The target was the conjugal transfer pilus assembly protein TrbC from Enterobacteriaceae.

Target sequence: MQSDRHFLDDLARKQQTSQADKPEQGAVYFISFSIPEEGLKRMLGETRRYGIPATLRGMRDNDLKATADAVLSLVKDGATDGVQIDPTLFTKYDIRSVPTLVVYCPQGYDVIRGNLRVKQALEKVVTAGDCRQVAAGLLDVAGDKPQ

Starting minibinder sequence: QNYPIDEFVGKSLEEFVEVLSYLLKLAKSEDPKDQKAVETVIKMILDLMEIYGIDDKDEIVDEAKRAVQ

All structures and changes in binding were computed predictions, and none was checked by experiment.

## Candidate 1: N2W/E30D

In the starting binder, the first working design, Asn2 rested against target Ser97 and Glu30 formed a salt bridge with target Lys76. N2W/E30D was expected to leave affinity intact and was not kept. Trp2 also reached target Gly114. The shorter Asp30 lost the salt bridge, but binder Asp34 took it over, which may have compensated.

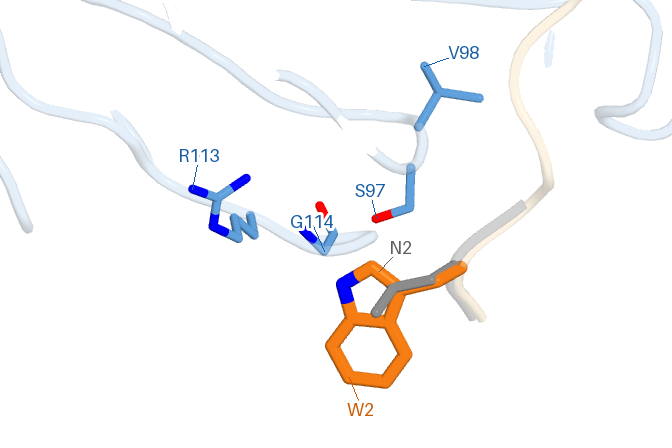
N2W near target Ser97 and Gly114, with the old side chain gray, the new one orange and target residues blue. The close-ups each come from a single predicted structure, whose polar contacts are dashed; a bond that most other predictions lack is treated as absent in the text.

## Candidate 2: Y3I/I5N/K11R

Binder Tyr3 lay along target Ser34, Ile35 and Pro36, Ile5 against target Arg57 and Phe90, and Lys11 against target Met59 and Asn62. In silico, the variant's affinity was on par with the working design, which stayed unchanged. The binder shifted, Asn5 hydrogen-bonded to target Arg57, and Arg11 made no lasting contact. Ile3 occupied the site vacated by Ile5, plausibly preserving its hydrophobic packing.

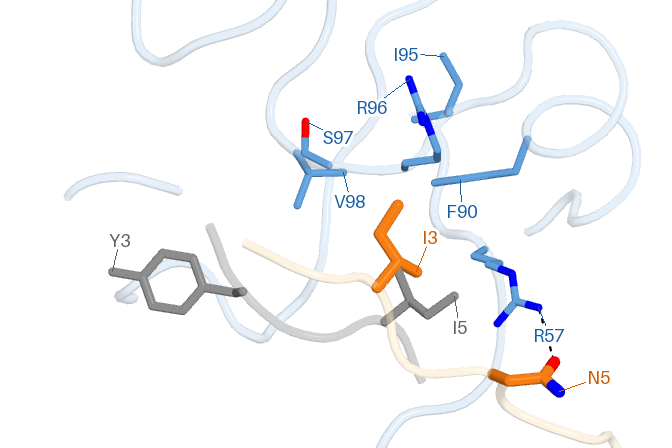
Y3I/I5N near target Arg57 and Phe90, with the old binder overlaid on the new pose.

## Candidate 3: I5T/E15I

These edits replaced binder Ile5, beside target Arg57 and Phe90, and Glu15, against target Leu64. Predicted binding held steady, and neither edit was retained. Thr5 hydrogen-bonded to target Arg57 while still touching Phe90, and Ile15 kept the contact with target Leu64. A small, branched polar residue apparently sufficed at position 5.

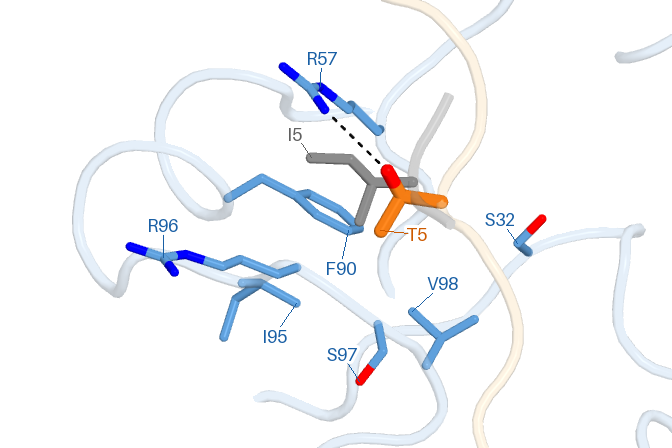
I5T beside target Arg57, Phe90 and Ser97.

## Candidate 4: F8V/T40S

Binder Phe8 contacted target Phe7, Leu8, Arg57 and Pro87, while Thr40 in helix 2 only grazed the target. F8V/T40S was predicted to bind just as tightly and was set aside. Val8 still met target Arg57 and Pro87, and Ser40 hydrogen-bonded to the backbone of target Asp81. The aromatic ring at position 8 seemed dispensable.

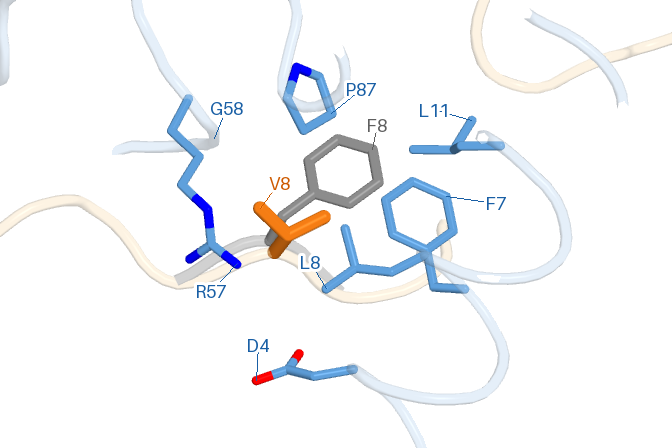
F8V with target Phe7, Leu8, Arg57 and Pro87.

## Candidate 5: E7L/F8Q/V41Y

Binder Glu7 hardly engaged the target, Phe8 lay against target Phe7 and Pro87, and Val41 sat among target Ala68, Val71 and Leu72. E7L/F8Q/V41Y was expected to lower affinity sharply and was rejected. No reliable bound arrangement emerged, so contacts could not explain the loss. Crowding by tyrosine and the polarity of glutamine were both possible causes.

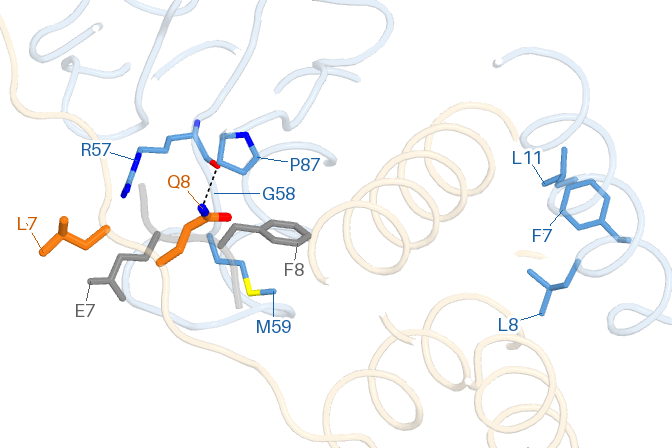
E7L/F8Q with target Phe7, Arg57, Met59 and Pro87.

## Candidate 6: E7P/E39L/L48A

Binder Leu48 touched target Ile85, whereas Glu7 and Glu39 made little or no contact. Computed affinity matched that of the working design, and the edits were not adopted. Pro7 and Leu39 remained peripheral, and Ala48 scarcely reached target Ile85, suggesting that leucine had contributed little there.

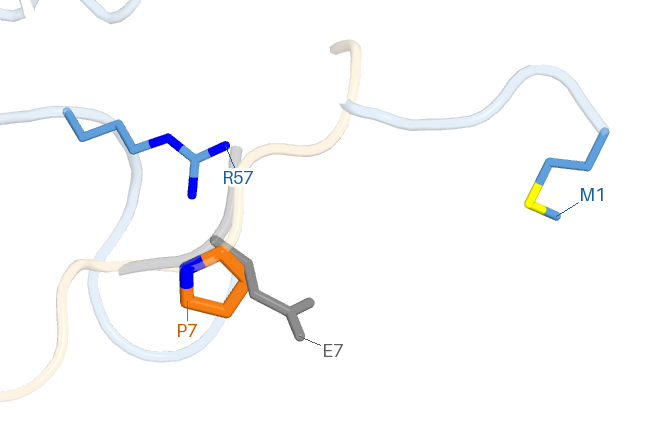
E7P near target Met1 and Arg57.

## Candidate 7: Y22R/V41Y

Binder Tyr22 in helix 1 leaned on target Lys65 and hydrogen-bonded to Asp69, and Val41 faced Ala68, Val71 and Leu72 of the same target helix. Modelled binding deteriorated greatly, and the pair was discarded. The binder could not be placed with confidence. V41Y had now appeared in two large losses, suggesting that tyrosine was too bulky for this site, although it was not tested alone.

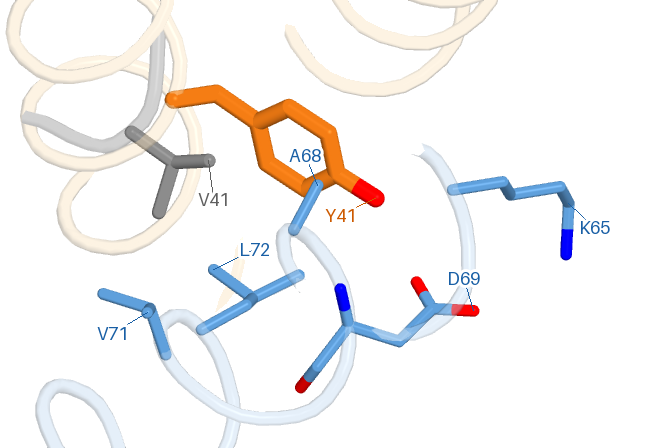
V41Y laid onto the earlier design's pose, beside target Ala68, Val71 and Leu72.

## Candidate 8: N2K/I5K/F16Y

Binder Asn2 touched target Ser97, Ile5 met target Arg57 and Phe90, and Phe16 rested on target Leu64. The prediction left the variant binding about as tightly, and the working design stood. Tyr16 kept its predecessor's contact, but the pose moved, neither lysine engaged, and binder Tyr3 left target Ser34 to Pro36. Binder Tyr52 gained target Pro87, yet the contacts did not clearly explain the tolerance.

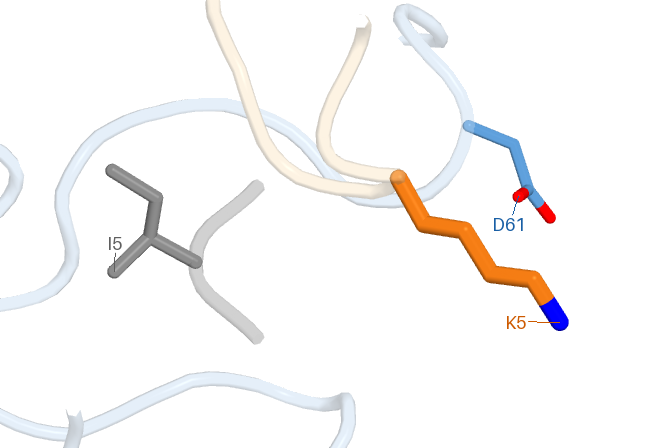
I5K with target Asp61, the old binder overlaid on the new pose.

## Candidate 9: V19A/V41I

Binder Val19 contacted target Leu64 and Lys65, and Val41 contacted target Ala68, Val71 and Leu72. V19A/V41I was expected to preserve affinity and was not carried forward. Ala19 retained only target Leu64, while Ile41 kept all of valine's partners. That site apparently had room for a slightly larger aliphatic group.

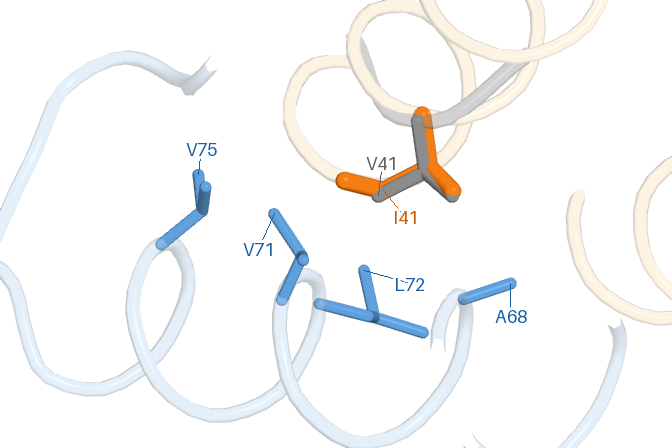
V41I among target Ala68, Val71, Leu72 and Val75.

## Candidate 10: N2T/K57I

Binder Asn2 lay against target Ser97, and Lys57 in helix 3 had no consistent target partner. In silico, affinity improved, and N2T/K57I entered the working design. Thr2 still touched target Ser97 and Ile57 stayed out of contact, so neither directly explained the gain. It may have arisen elsewhere: binder Gln1 formed a backbone hydrogen bond with target Asn115, and binder Asp34 paired with target Lys76. The binder's N-terminal loop also settled differently, bringing Glu7 into the interface.

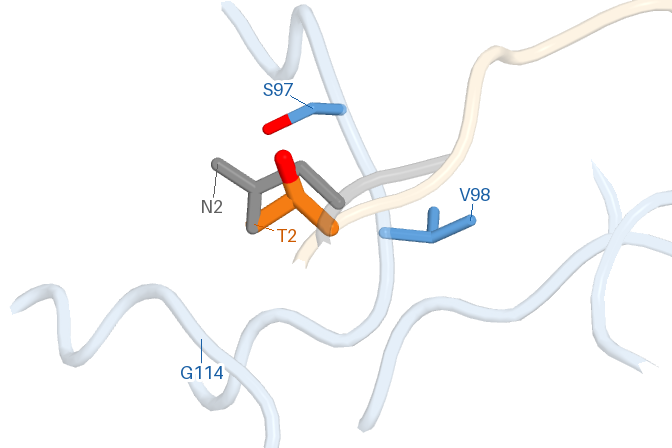
N2T beside target Ser97, Val98 and Gly114.

## Candidate 11: D6P/E7R/K33Y

Binder Asp6 and Glu7 now both hydrogen-bonded to target Ser32, with Glu7 also bonding to target Phe33 and Arg57. Binder Lys33 had no stable partner. Predicted binding deteriorated with D6P/E7R/K33Y, which was dropped. Pro6 and Arg7 lost those bonds, probably outweighing the ones Tyr33 made to the backbone of target Val75 and Lys76.

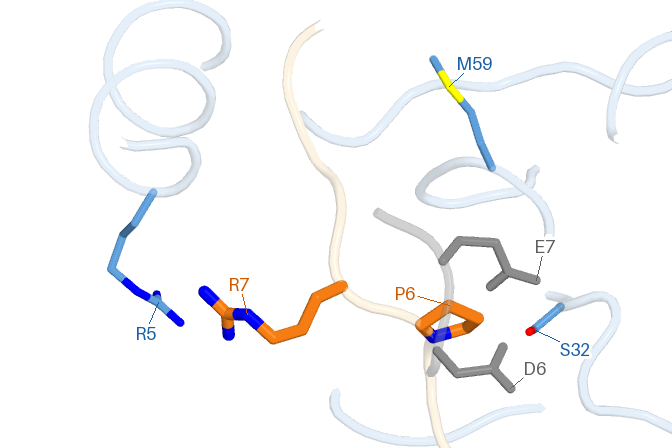
D6P/E7R near target Arg5, Ser32 and Met59, with the old binder overlaid on the new pose.

## Candidate 12: I5L/K33H

Binder Ile5 nestled among target Arg57, Phe90 and Ile95 to Val98, while Lys33 lay outside the interface. I5L/K33H was modelled as binding just as tightly and was not kept. Leu5 touched only target Phe90, Arg96 and Ser97, and His33 found no partner. The exact shape at position 5 again seemed to matter little.

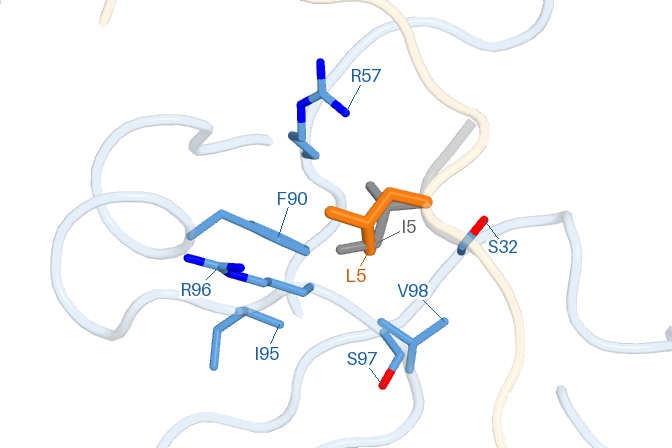
I5L with target Arg57, Phe90, Arg96 and Ser97.

## Candidate 13: E7K/V9P

Binder Glu7 hydrogen-bonded to target Ser32, Phe33 and Arg57, and Val9 touched target Asp4, Phe7, Arg57 and Pro87. E7K/V9P was expected to leave affinity intact, and the working design was unchanged. Lys7 made a backbone hydrogen bond with target Met59, and Pro9 lay against target Met59 and Asn62. These alternative contacts may have offset the loss of the glutamate.

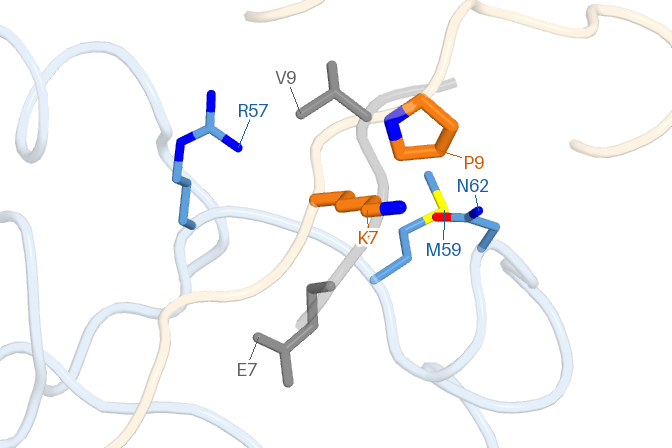
E7K/V9P near target Arg57, Met59 and Asn62, with the old binder overlaid on the new pose.

## Candidate 14: E7K/F16A

The same edit of binder Glu7, the partner of target Ser32, was combined with truncation of Phe16, which covered target Leu64. Computed affinity declined, and the pair was rejected. Lys7 only brushed target Arg57, and Ala16 hardly reached target Leu64. Since E7K had been tolerated alongside V9P, the loss could reflect the missing aromatic ring, the absence of a compensating Pro9, or both.

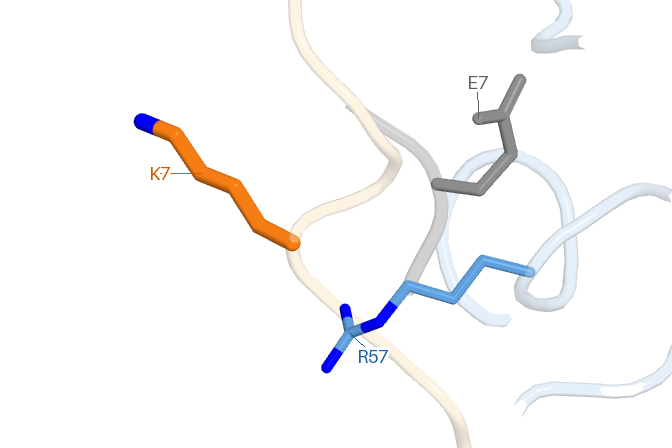
E7K near target Arg57, with the old binder overlaid on the new pose.

## Candidate 15: F8M/M44R/L48F

Binder Phe8 shared a backbone hydrogen bond with target Met59, Met44 lay on target Val71, Val83 and Ile85, and Leu48 also met target Ile85. Predicted binding fell steeply, and none of the edits was retained. Met8 lost the backbone bond and Arg44 kept only target Val83, although Phe48 spread across target Met59, Leu64, Ile85 and Pro87. Placing a charge on a hydrophobic patch was a likely cause, but M44R was not isolated.

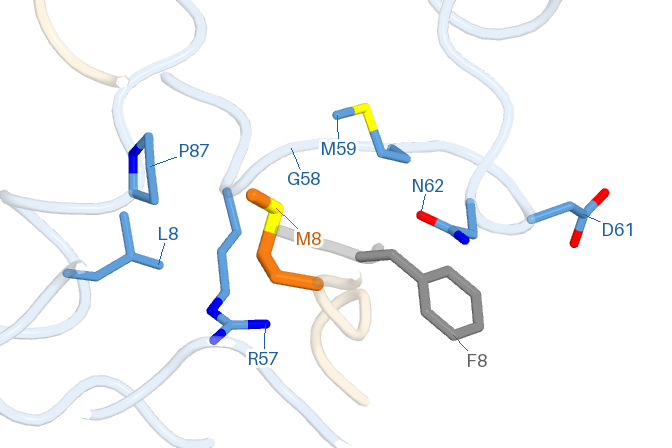
F8M with target Arg57, Met59, Asp61 and Asn62.

## Candidate 16: F8V/K43N/L48Y

Binder Phe8 touched target Asp61 and Asn62 besides bonding to Met59. In helix 2, Lys43 had no regular partner and Leu48 reached only target Ile85. F8V/K43N/L48Y was predicted to bind more tightly and became the working design. Val8 preserved the backbone bond, Asn43 skimmed target Leu11 and Lys14, and Tyr48 covered target Met59, Ile85 and Pro87. The ring's broader nonpolar contact plausibly helped, though no single edit could be credited.

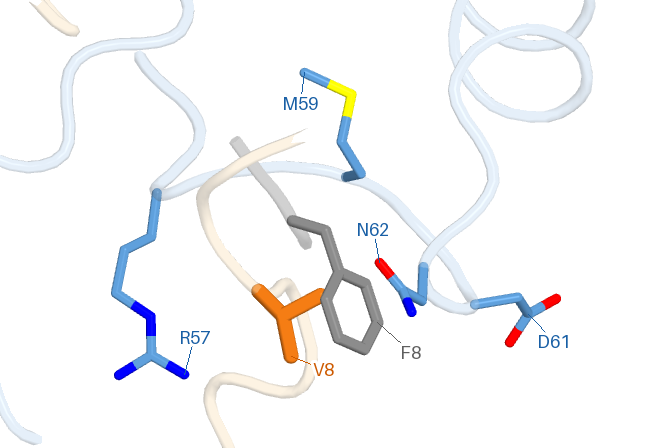
F8V beside target Met59, Asp61 and Asn62.

## Candidate 17: E7P/D47N

Binder Glu7 still bonded to target Ser32, Phe33 and Arg57, whereas Asp47 made no sustained contact. E7P/D47N was expected to lower affinity and was discarded. Pro7 made only glancing contact and Asn47 remained free. Binder Asp6 gained hydrogen bonds, but Pro4 and Ile5 lost backbone bonds. Proline lacks both a carboxylate and an amide hydrogen, which probably mattered more here than in candidate 6, where Glu7 had been largely unengaged.

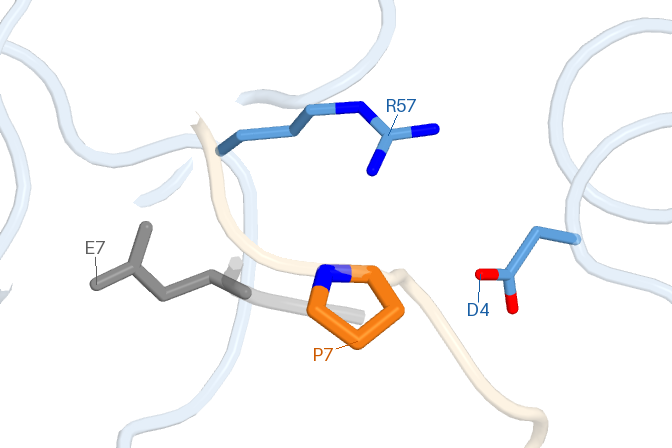
E7P near target Asp4 and Arg57, with the old binder overlaid on the new pose.

## Candidate 18: P4T/I42L/I45M

The backbone of binder Pro4 hydrogen-bonded to target Ser32 and Ser34, Ile42 touched target Phe7, and Ile45 touched target Leu64. In silico, affinity declined greatly, and the working design stood. The new residues kept these contacts, and Leu42 added target Leu11, leaving the size of the loss poorly explained. Binder Ile5 lost its backbone bond to target Arg57 and some packing, so removing the rigid proline may have loosened the loop.

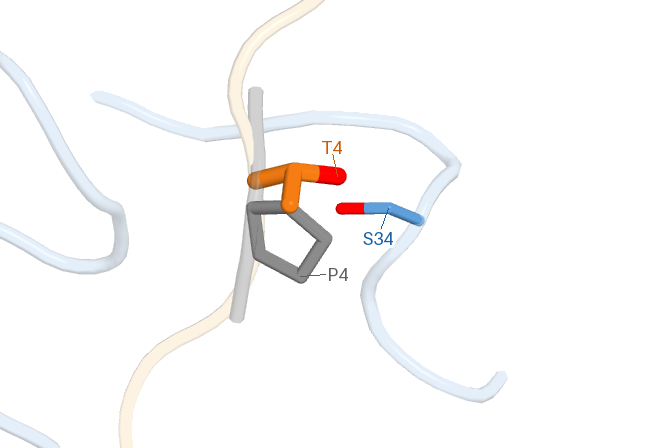
P4T beside target Ser34.

## Candidate 19: V8I/L24Y/M44V

Binder Val8 bonded to the backbone of target Met59, Leu24 lightly touched target Leu8, and Met44 spanned target Val71, Val83 and Ile85. Modelled binding deteriorated severely, and the edits were rejected. No trustworthy complex was available to explain why. Valine may have been too short to replace methionine, consistent with the loss that accompanied M44R, but the other edits could have contributed.

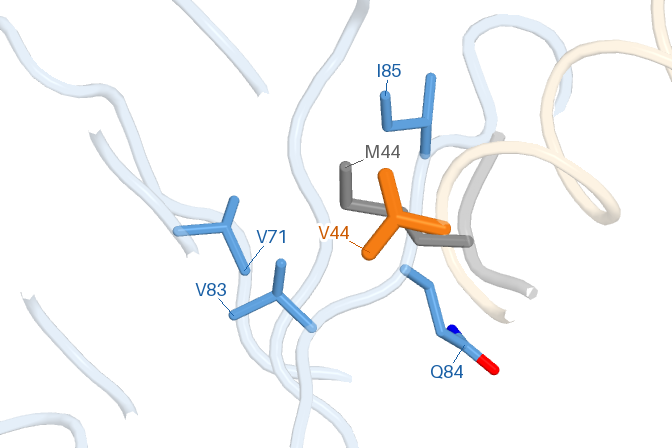
M44V with target Val71, Val83, Gln84 and Ile85.

## Final design

Candidate 16 was the best design overall, carrying N2T/F8V/K43N/L48Y/K57I. It was predicted to bind far better than the starting binder, and its interface was modelled with confidence.

Final sequence: QTYPIDEVVGKSLEEFVEVLSYLLKLAKSEDPKDQKAVETVINMILDYMEIYGIDDIDEIVDEAKRAVQ

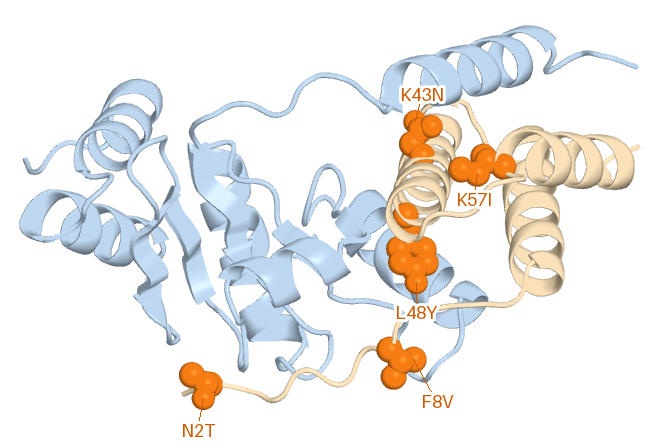
The final complex, with the target pale blue, the binder pale orange and side chains that differ from the start as orange spheres.

## What the predictions favored

The predictions favored an N-terminal binder loop attached largely through its backbone, with Tyr3 bonded to target Val98, Pro4 to target Ser32 and Ser34, Ile5 and Glu7 to target Arg57, and Val8 to target Met59. Position 5 tolerated varied side chains. Once engaged, glutamate was the safer choice at position 7, where only lysine accompanied by Pro9 matched it.

On the binder helices, they favored nonpolar groups of suitable size: Phe16, Val19 and Ile45 around target Leu64, valine or isoleucine at position 41 against target Ala68, Val71 and Leu72, the long, flexible Met44 over target Val83 and Ile85, and Tyr48 across target Met59 and Pro87. Binder Tyr22 added a hydrogen bond to target Asp69, and an acidic residue at position 30 or 34 paired with target Lys76.

The changes to avoid, all inferred from combined edits, were chiefly a bulky ring at binder position 41 and a charged or short residue at position 44. The predictions also argued for caution in truncating Phe16, replacing Pro4 together with Ile42 and Ile45, or removing the loop's hydrogen bonds without supplying others.